# Tuning a minibinder against an SH3 domain-containing protein

An isoleucine on a beta strand sits at the middle of this site, offering a nonpolar surface flanked by cysteines and acidic side chains. The target is an SH3 domain-containing protein from Actinomycetes, and the binder is a helical miniprotein of 71 residues. All structures and binding effects here are computational predictions, with no experimental measurement behind them.

Target sequence: MSIRVLHDHDIPSRRAIRVRPGECVRVGERSPEWPAFVFVVTTNGEGWVPERHLDASRPEAIVCDDYDTQELPVGTGDLVEVLRSDDPSAWSWCRDRDGREGWVPHSALT

Starting binder: PRPSPAELRRERRKLLRVFRYLVRNKKPSEISPRQRRVLRRRIARYFPDADDLSEEDAYILKRVQRLLAEQ

A model of the two together, with the target as the first chain:
């Protein structure tokens, strides 16, 4: 399903990471902007991951679902294809016209 | 302290997803000593017995325990 972007989304400079089930990660702060997300630190980097993808243990957790933190930069008026929507996090995994993929916040799409 | 019944169900469901992934995708040599210790601790906390598990879930639990016991 293709949709026109309503608001710009700039991506963070932080390099994206991917976490896989069974990984042990260190859990930091909850995002003040995105309450579903907590900060995780891995051997391969760090980034924001929805808390529901982690077990309950702290300060270290086990990753329970595969998750890629890659975001997609978009500008107002861009056409993107929504590949899957994740309502609990309020983000959707999208593809742009160049074939790049990543998360776009629902606030940029509605 | 012991997990509440609701916590037990929730955490068991999450951990069974992890166990299915590991059994399907990992050899014993690909699981670090740290991961083994952490996973064993979770099994002890959330799966002290298998009484309420489906046959499929009980099988997966046995398979992951075997995976964690090997080196």
């Amino acid at each position: 399903m293709s949709i026109r972007v309503l608001h710009d989304h700039d991506i963070p400079s932080r390099r994206a990471i991917r976490v896989r089930p069974g990984e042990c990660v260190r859990v930091g702060e909850r995002s003040p902007e995105w309450p579903a997300f907590v900060f995780v630190v891995t051997t391969n980097g760090e980034g924001w991951v929805p808390e529901r993808h982690l077990d309950a243990s702290r300060p270290e957790a086990i990753v329970c679902d595969d998750y890629d933190t890659q975001e997609l930069p978009v500008g107002t008026g861009d056409l993107v294809e929504v590949l899957r929507s994740d309502d609990p996090s309020a983000w959707s995994w999208c593809r742009d016209r160049d074939g790049r993929e990543g998360w776009v916040p629902h606030s940029a799409l509605t | 302290p012991r997990p509440s019944p609701a916590e037990l169900r929730r955490e068991r469901r999450k951990l069974l997803r992890v166990f299915r992934y590991l059994v399907r995708n990992k050899k014993p040599s690909e699981i670090s000593p740290r991961q083994r210790r952490v996973l064993r601790r979770r099994i002890a906390r959330y799966f002290p017995d298998a009484d309420d598990l489906s046959e499929e879930d009980a099988y997966i639990l046995k398979r992951v325990q075997r995976l964690l016991a090997e080196q």

That isoleucine is the target's Ile62, covered by the binder's Val18 from helix 1 and Val38, Leu39 and Arg42 from helix 2. Around it, the binder's Arg17, Arg34 and Arg42 form salt bridges with the target's Asp65, Glu60 and Asp55, respectively.

Every swap is made in the binder. Each candidate is compared with the parent sequence, meaning the best design so far.

## Helix 1 and the loop around the target's Asp55

What happens when helix 1 takes Lys14Gln and Leu15Val?

Prediction: The modelled interaction gets much weaker. Like lysine, Gln14 hydrogen-bonds to the backbone of the target's Leu54 and rests against Cys64, and it also reaches the Arg52 backbone. Val15 loses leucine's faint touch on the target's Ile62, while the binder's Glu11 loses its hydrogen bond to the target's Ala56 backbone. Removing a positive charge near an acidic surface may contribute.

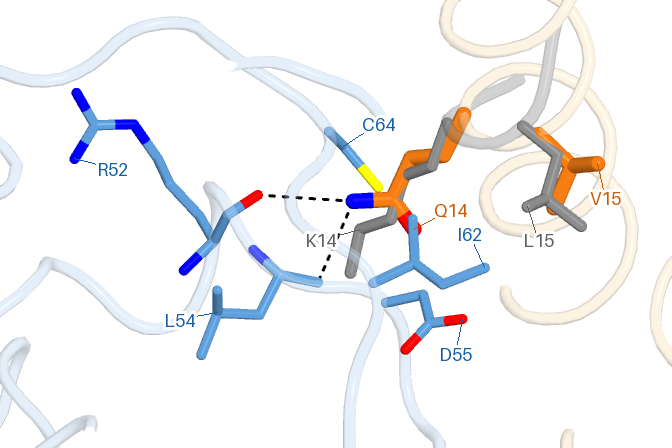
Lys14Gln and Leu15Val near the target's Arg52, Leu54, Ile62 and Cys64, with old side chains gray, new ones orange and target residues blue. Only one of the repeated predictions is pictured each time, with dashes for its possible hydrogen bonds; a bond that most other predictions lack is treated as absent in the text.

How does the binder respond to Glu11Phe with Arg17Lys?

Prediction: The calculation strongly disfavors the pair and finds no reliable bound arrangement. In the parent sequence, Glu11 lies against the target's Ala56 and hydrogen-bonds to its backbone. Phenylalanine cannot make that bond, and lysine offers the target's Asp65 a shorter reach than arginine.

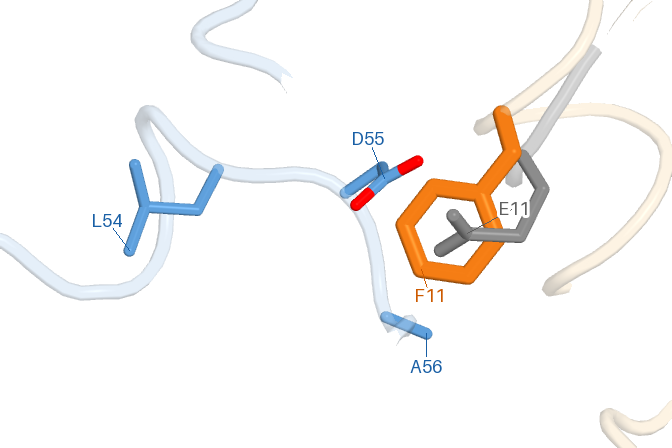
Glu11Phe beside the target's Leu54, Asp55 and Ala56.

What about Glu11Leu, Val18Phe and Arg42Asp together?

Prediction: They are highly deleterious, leaving the binder's placement uncertain. Besides removing Glu11's polar group, they put a bulky ring where Val18 fits against the target's Ile62 and Cys64. They also replace the salt-bridge partner of the target's Asp55 with a like charge.

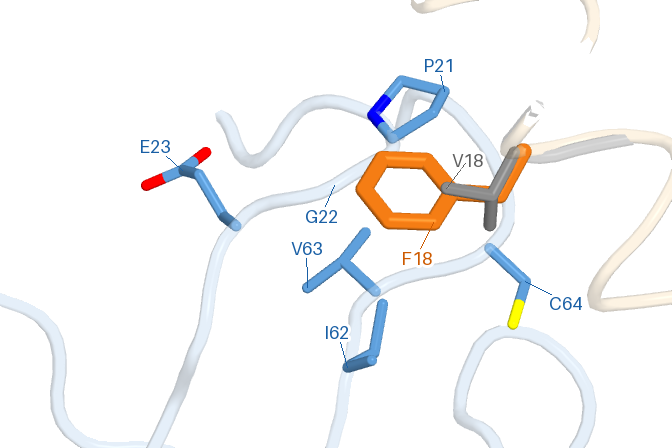
Val18Phe, overlaid on the earlier design's pose, near the target's Pro21, Ile62 and Cys64.

Do Glu11Asp and Leu22Tyr suit helix 1?

Prediction: Computed binding is far weaker, with no dependable pose. Aspartate keeps the charge but may be too short to reach the target's Ala56. Leu22 only grazes the target's Pro21 and Gly22, where tyrosine could be awkward to accommodate.

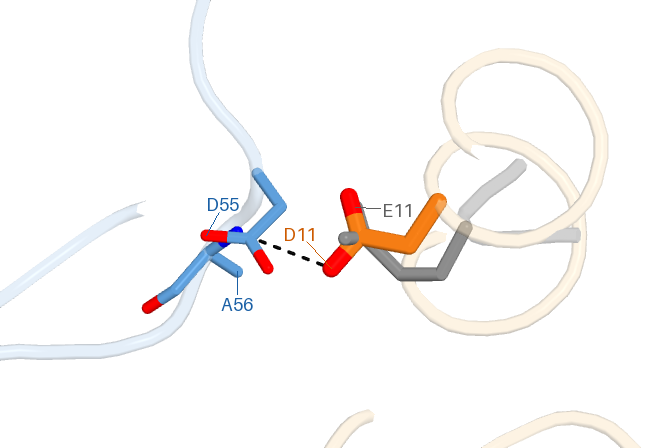
Glu11Asp next to the target's Asp55 and Ala56.

How do the aromatic swaps Glu11Tyr and Lys14Phe fare?

Prediction: They are heavily disfavored, and the complex cannot be modelled with confidence. The original flexible side chains hydrogen-bond to the target's backbone at Ala56 and Leu54. Rigid rings probably match those polar groups poorly.

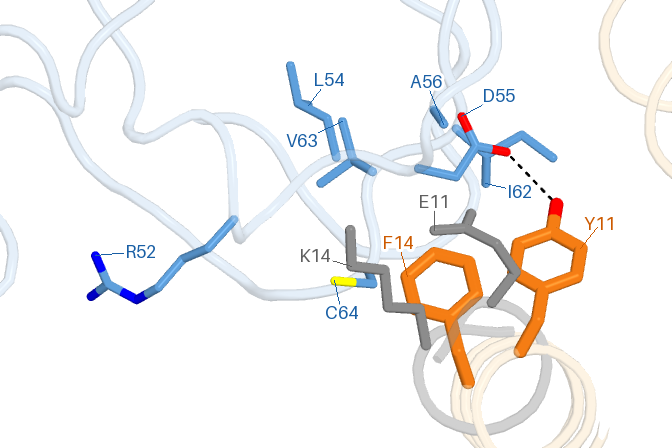
Lys14Phe and Glu11Tyr with the target's Leu54, Asp55, Ala56 and Cys64.

## The charged rim and the nonpolar center

What follows from Lys14Ala, Arg17Gln and Arg42Leu?

Prediction: The modelled interaction weakens sharply, and no clear binding mode emerges. The new side chains cannot form the salt bridges to the target's Asp65 and Asp55, nor Lys14's bond to its Leu54 backbone. Losing so much charge complementarity is a plausible cause.

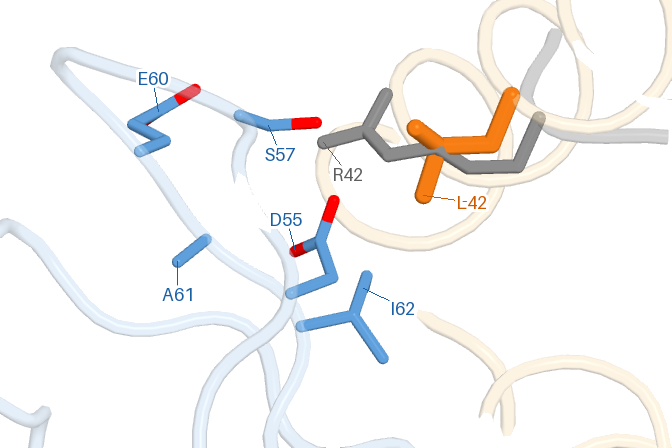
Arg42Leu among the target's Asp55, Ser57, Glu60 and Ile62.

Where do Lys14His and Leu22Met lead?

Prediction: The effect is strongly deleterious, and the pose is unresolved. Histidine is shorter than lysine and mostly uncharged, so it may miss the target's Leu54 backbone. Methionine looks the milder change, at the margin near the target's Pro21, but the swaps are not tested separately.

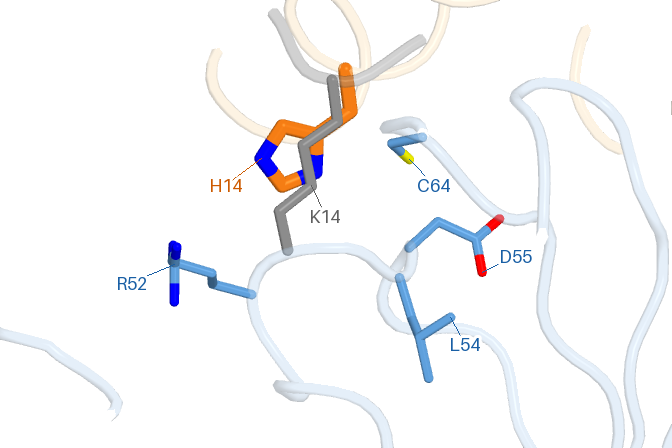
Lys14His near the target's Arg52, Leu54, Asp55 and Cys64.

What is the effect of Val18Ile with Leu39Glu?

Prediction: Expected binding falls steeply, and the binder finds no convincing position. Both original residues lie against the target's Ile62. Isoleucine adds only a little bulk, whereas glutamate brings a charge onto a nonpolar patch, which is usually costly.

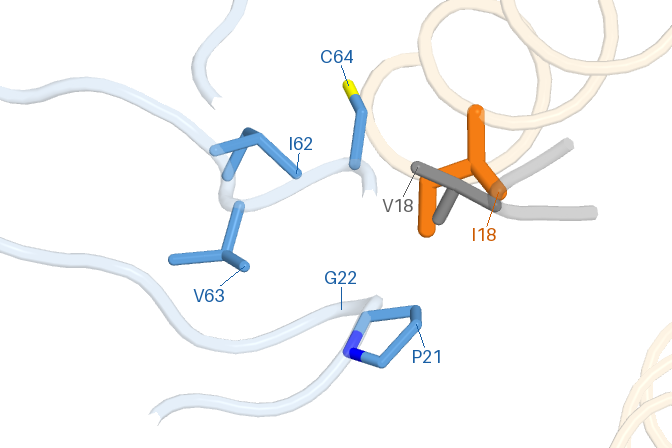
Val18Ile beside the target's Pro21, Ile62 and Cys64.

How does Glu11Leu do when paired with Arg17Lys?

Prediction: This candidate is also strongly disfavored. Lys17 preserves the salt bridge to the target's Asp65, but Leu11 has no hydrogen bond to Ala56 and only brushes it. The binder's Leu39 comes off the target's Ile62, although its Lys14 and Val18 gain contacts with the target's Arg52 and Pro21. Glu11's backbone bond may be worth more than the repulsion it suffers near the target's Asp55.

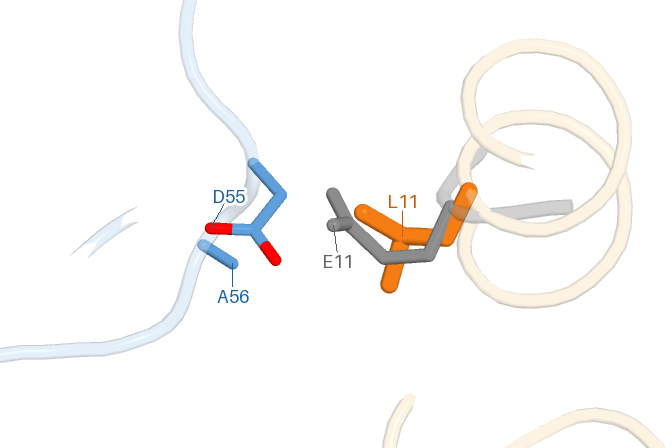
Glu11Leu by the target's Asp55 and Ala56.

What if Val18Ala is combined with Arg42Phe?

Prediction: The computed interaction becomes much weaker, without a trustworthy pose. Alanine offers less surface to the target's Ile62 and Cys64. Phenylalanine could still cover Ile62 but cannot supply arginine's polar bonds to the target's Asp55 and Ser57.

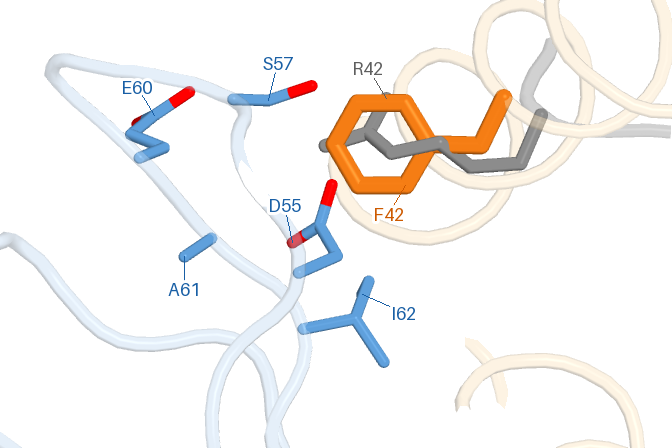
Arg42Phe near the target's Asp55, Ser57, Glu60 and Ile62.

## Helix 2 and its helix 1 neighbors

How are Tyr21Ile, Leu39Phe and Arg42Met received?

Prediction: The modelled interaction gets weaker. Ile21 still meets the target's Pro21, and Phe39 still covers its Ile62. Met42 leaves Ile62 and lies against the target's Asp55 and Ser57 without the salt bridge or hydrogen bond. The binder's Arg41 picks up a bond to Ser57, while its Val38 loses the target's Cys24. Simple packing seems an incomplete substitute for Arg42's chemistry.

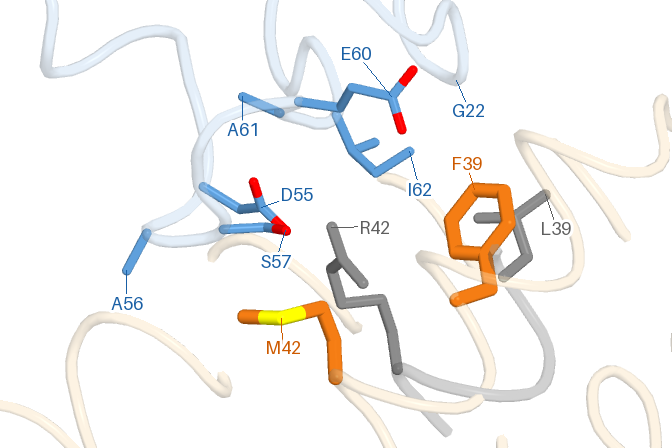
Arg42Met and Leu39Phe around the target's Asp55, Ser57 and Ile62.

What comes of Pro1Asn, Pro28Ala and Val38Leu?

Prediction: The calculation favors this candidate, which becomes the parent sequence. Leu38 keeps valine's contacts with the target's Cys24 and Ile62, and the binder's Gln35 and Arg42 now settle against the target's Cys24 and Ser57, respectively. The longer leucine may improve the fit. Both proline swaps lie in loops with no lasting target contact, but they could contribute too.

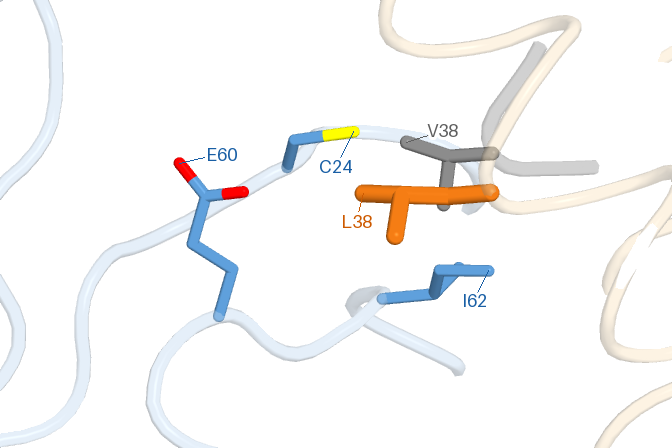
Val38Leu with the target's Cys24, Glu60 and Ile62.

How does this parent sequence take Glu11Phe and Val18Ala?

Prediction: The pair is very deleterious, and no credible complex results. It removes the hydrogen bond to the target's Ala56 and trims the side chain covering Ile62 and Cys64. Each swap has appeared before with a different partner and a similar outcome, though neither has been tried alone.

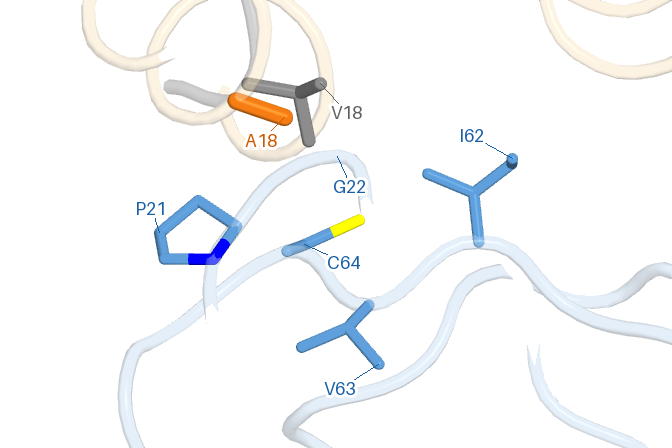
Val18Ala near the target's Pro21, Ile62 and Cys64.

And what of Lys14Gln, Leu15Lys and Tyr21Ser?

Prediction: Modelled binding drops greatly, with the docking left in doubt. Leu15 now just skims the target's Asp55, so a lysine there might have found a partner. Against that, position 14 loses its charge, and serine is probably too small to replace the tyrosine ring on the target's Pro21.

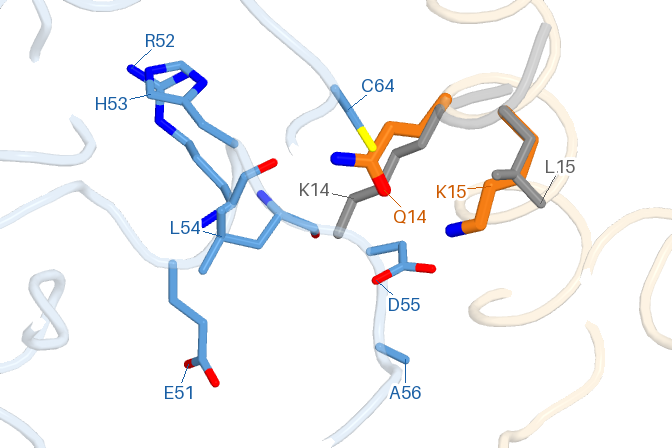
Lys14Gln and Leu15Lys, overlaid on the earlier design's pose, near the target's Arg52, Leu54 and Asp55.

## The margins and outer surface

What do Leu15Tyr and Arg41Gln bring?

Prediction: The modelled interaction gets stronger, and both swaps enter the parent sequence. Tyr15 lies against the target's Asp55 and hydrogen-bonds to it, where leucine hardly made contact. Meanwhile, the binder's Val18 and Leu38 ease off the target's Ile62. The new bond may help, but so may the helix 2 swap, although neither Arg41 nor Gln41 holds a steady contact.

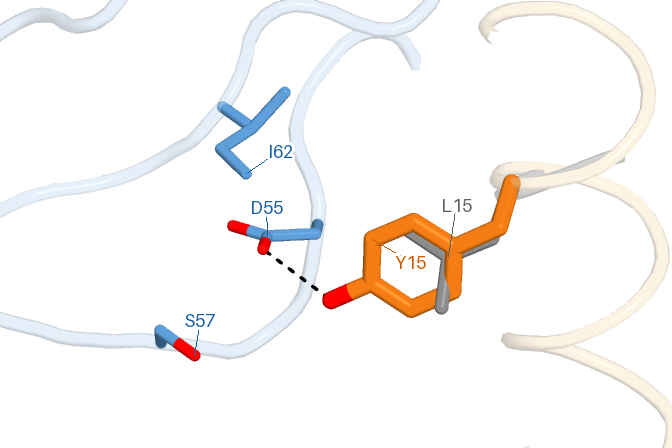
Leu15Tyr beside the target's Asp55, Ser57 and Ile62.

What happens with Tyr15Leu and Arg24Glu?

Prediction: The pair is beneficial and is carried forward. Restoring Leu15 gives up the bond to the target's Asp55, so that bond appears dispensable. The binder's Val18 returns to the target's Ile62, and its Leu38 gains the target's Glu60. Position 24 of helix 1 makes no persistent contact before or after, so the contacts cannot explain any part it plays.

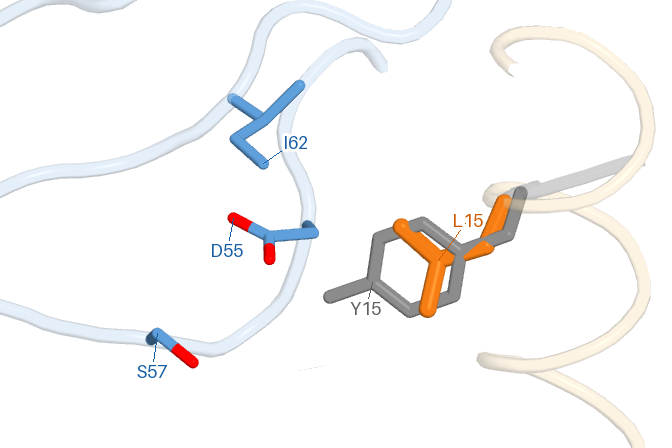
Tyr15Leu near the target's Asp55, Ser57 and Ile62.

Do Pro33Asp, Pro48Glu and Asp52Gly make a difference?

Prediction: They are essentially neutral, and the parent sequence stays. The binder's position 33 is in helix 2, and 48 and 52 are in a loop. None engages the target in either form, which fits the outcome.

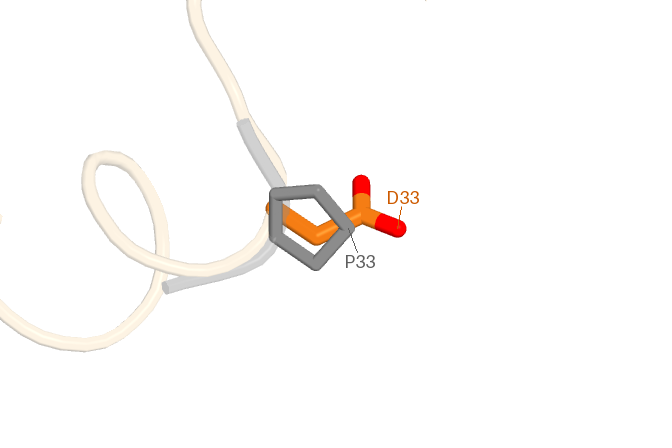
Pro33Asp, with no target residue close enough to draw.

How does the design respond to Arg40His and Gln65Arg?

Prediction: The computed interaction is about unchanged, so neither swap is kept. These binder positions, in helices 2 and 3, have no stable target contact with old or new side chains, and the swaps roughly preserve net charge.

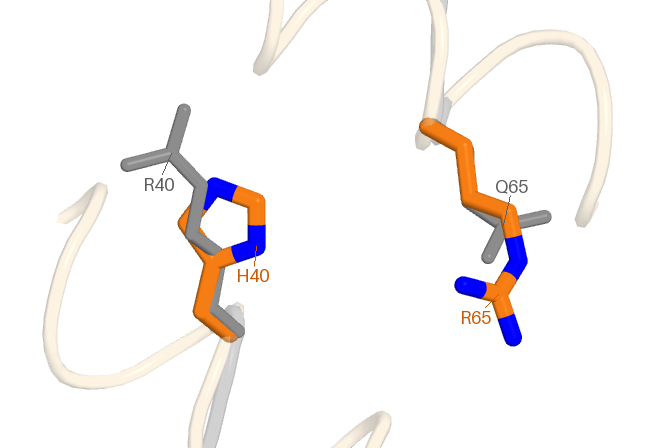
Arg40His and Gln65Arg, with no target residue near enough to be shown.

## What the target asks of a binder

The best design overall carries Pro1Asn, Arg24Glu, Pro28Ala, Val38Leu and Arg41Gln. The calculation strongly favors it over the start and models its interface with confidence.

Final binder: NRPSPAELRRERRKLLRVFRYLVENKKASEISPRQRRLLRQRIARYFPDADDLSEEDAYILKRVQRLLAEQ

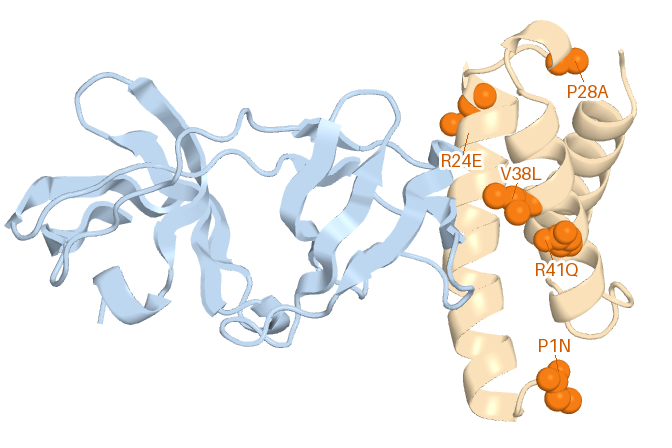
The whole final complex, with the target pale blue, the binder pale orange and side chains that differ from the start as orange spheres.

The predictions favor a nonpolar center, with the binder's Val18, Leu38 and Leu39 over the target's Ile62, Leu38 also reaching its Cys24, and the binder's Tyr21 on its Pro21.

Around that center, they favor positive charges facing acids: the binder's Arg17 with the target's Asp65, Arg34 with Glu60, and Arg42 with Asp55. Arg42 also covers the target's Ile62 and hydrogen-bonds to its Ser57. Long polar side chains suit the exposed backbone, with the binder's Glu11, Lys14 and Gln35 bonding to the target's Ala56, Leu54 and Gly22, respectively.

Since swaps always come in groups, the cautions are inferences. The predictions argue against replacing Glu11, Lys14 or Arg42, resizing Val18, or putting a charge at position 39. They leave more freedom at position 15 and on surfaces that do not touch the target.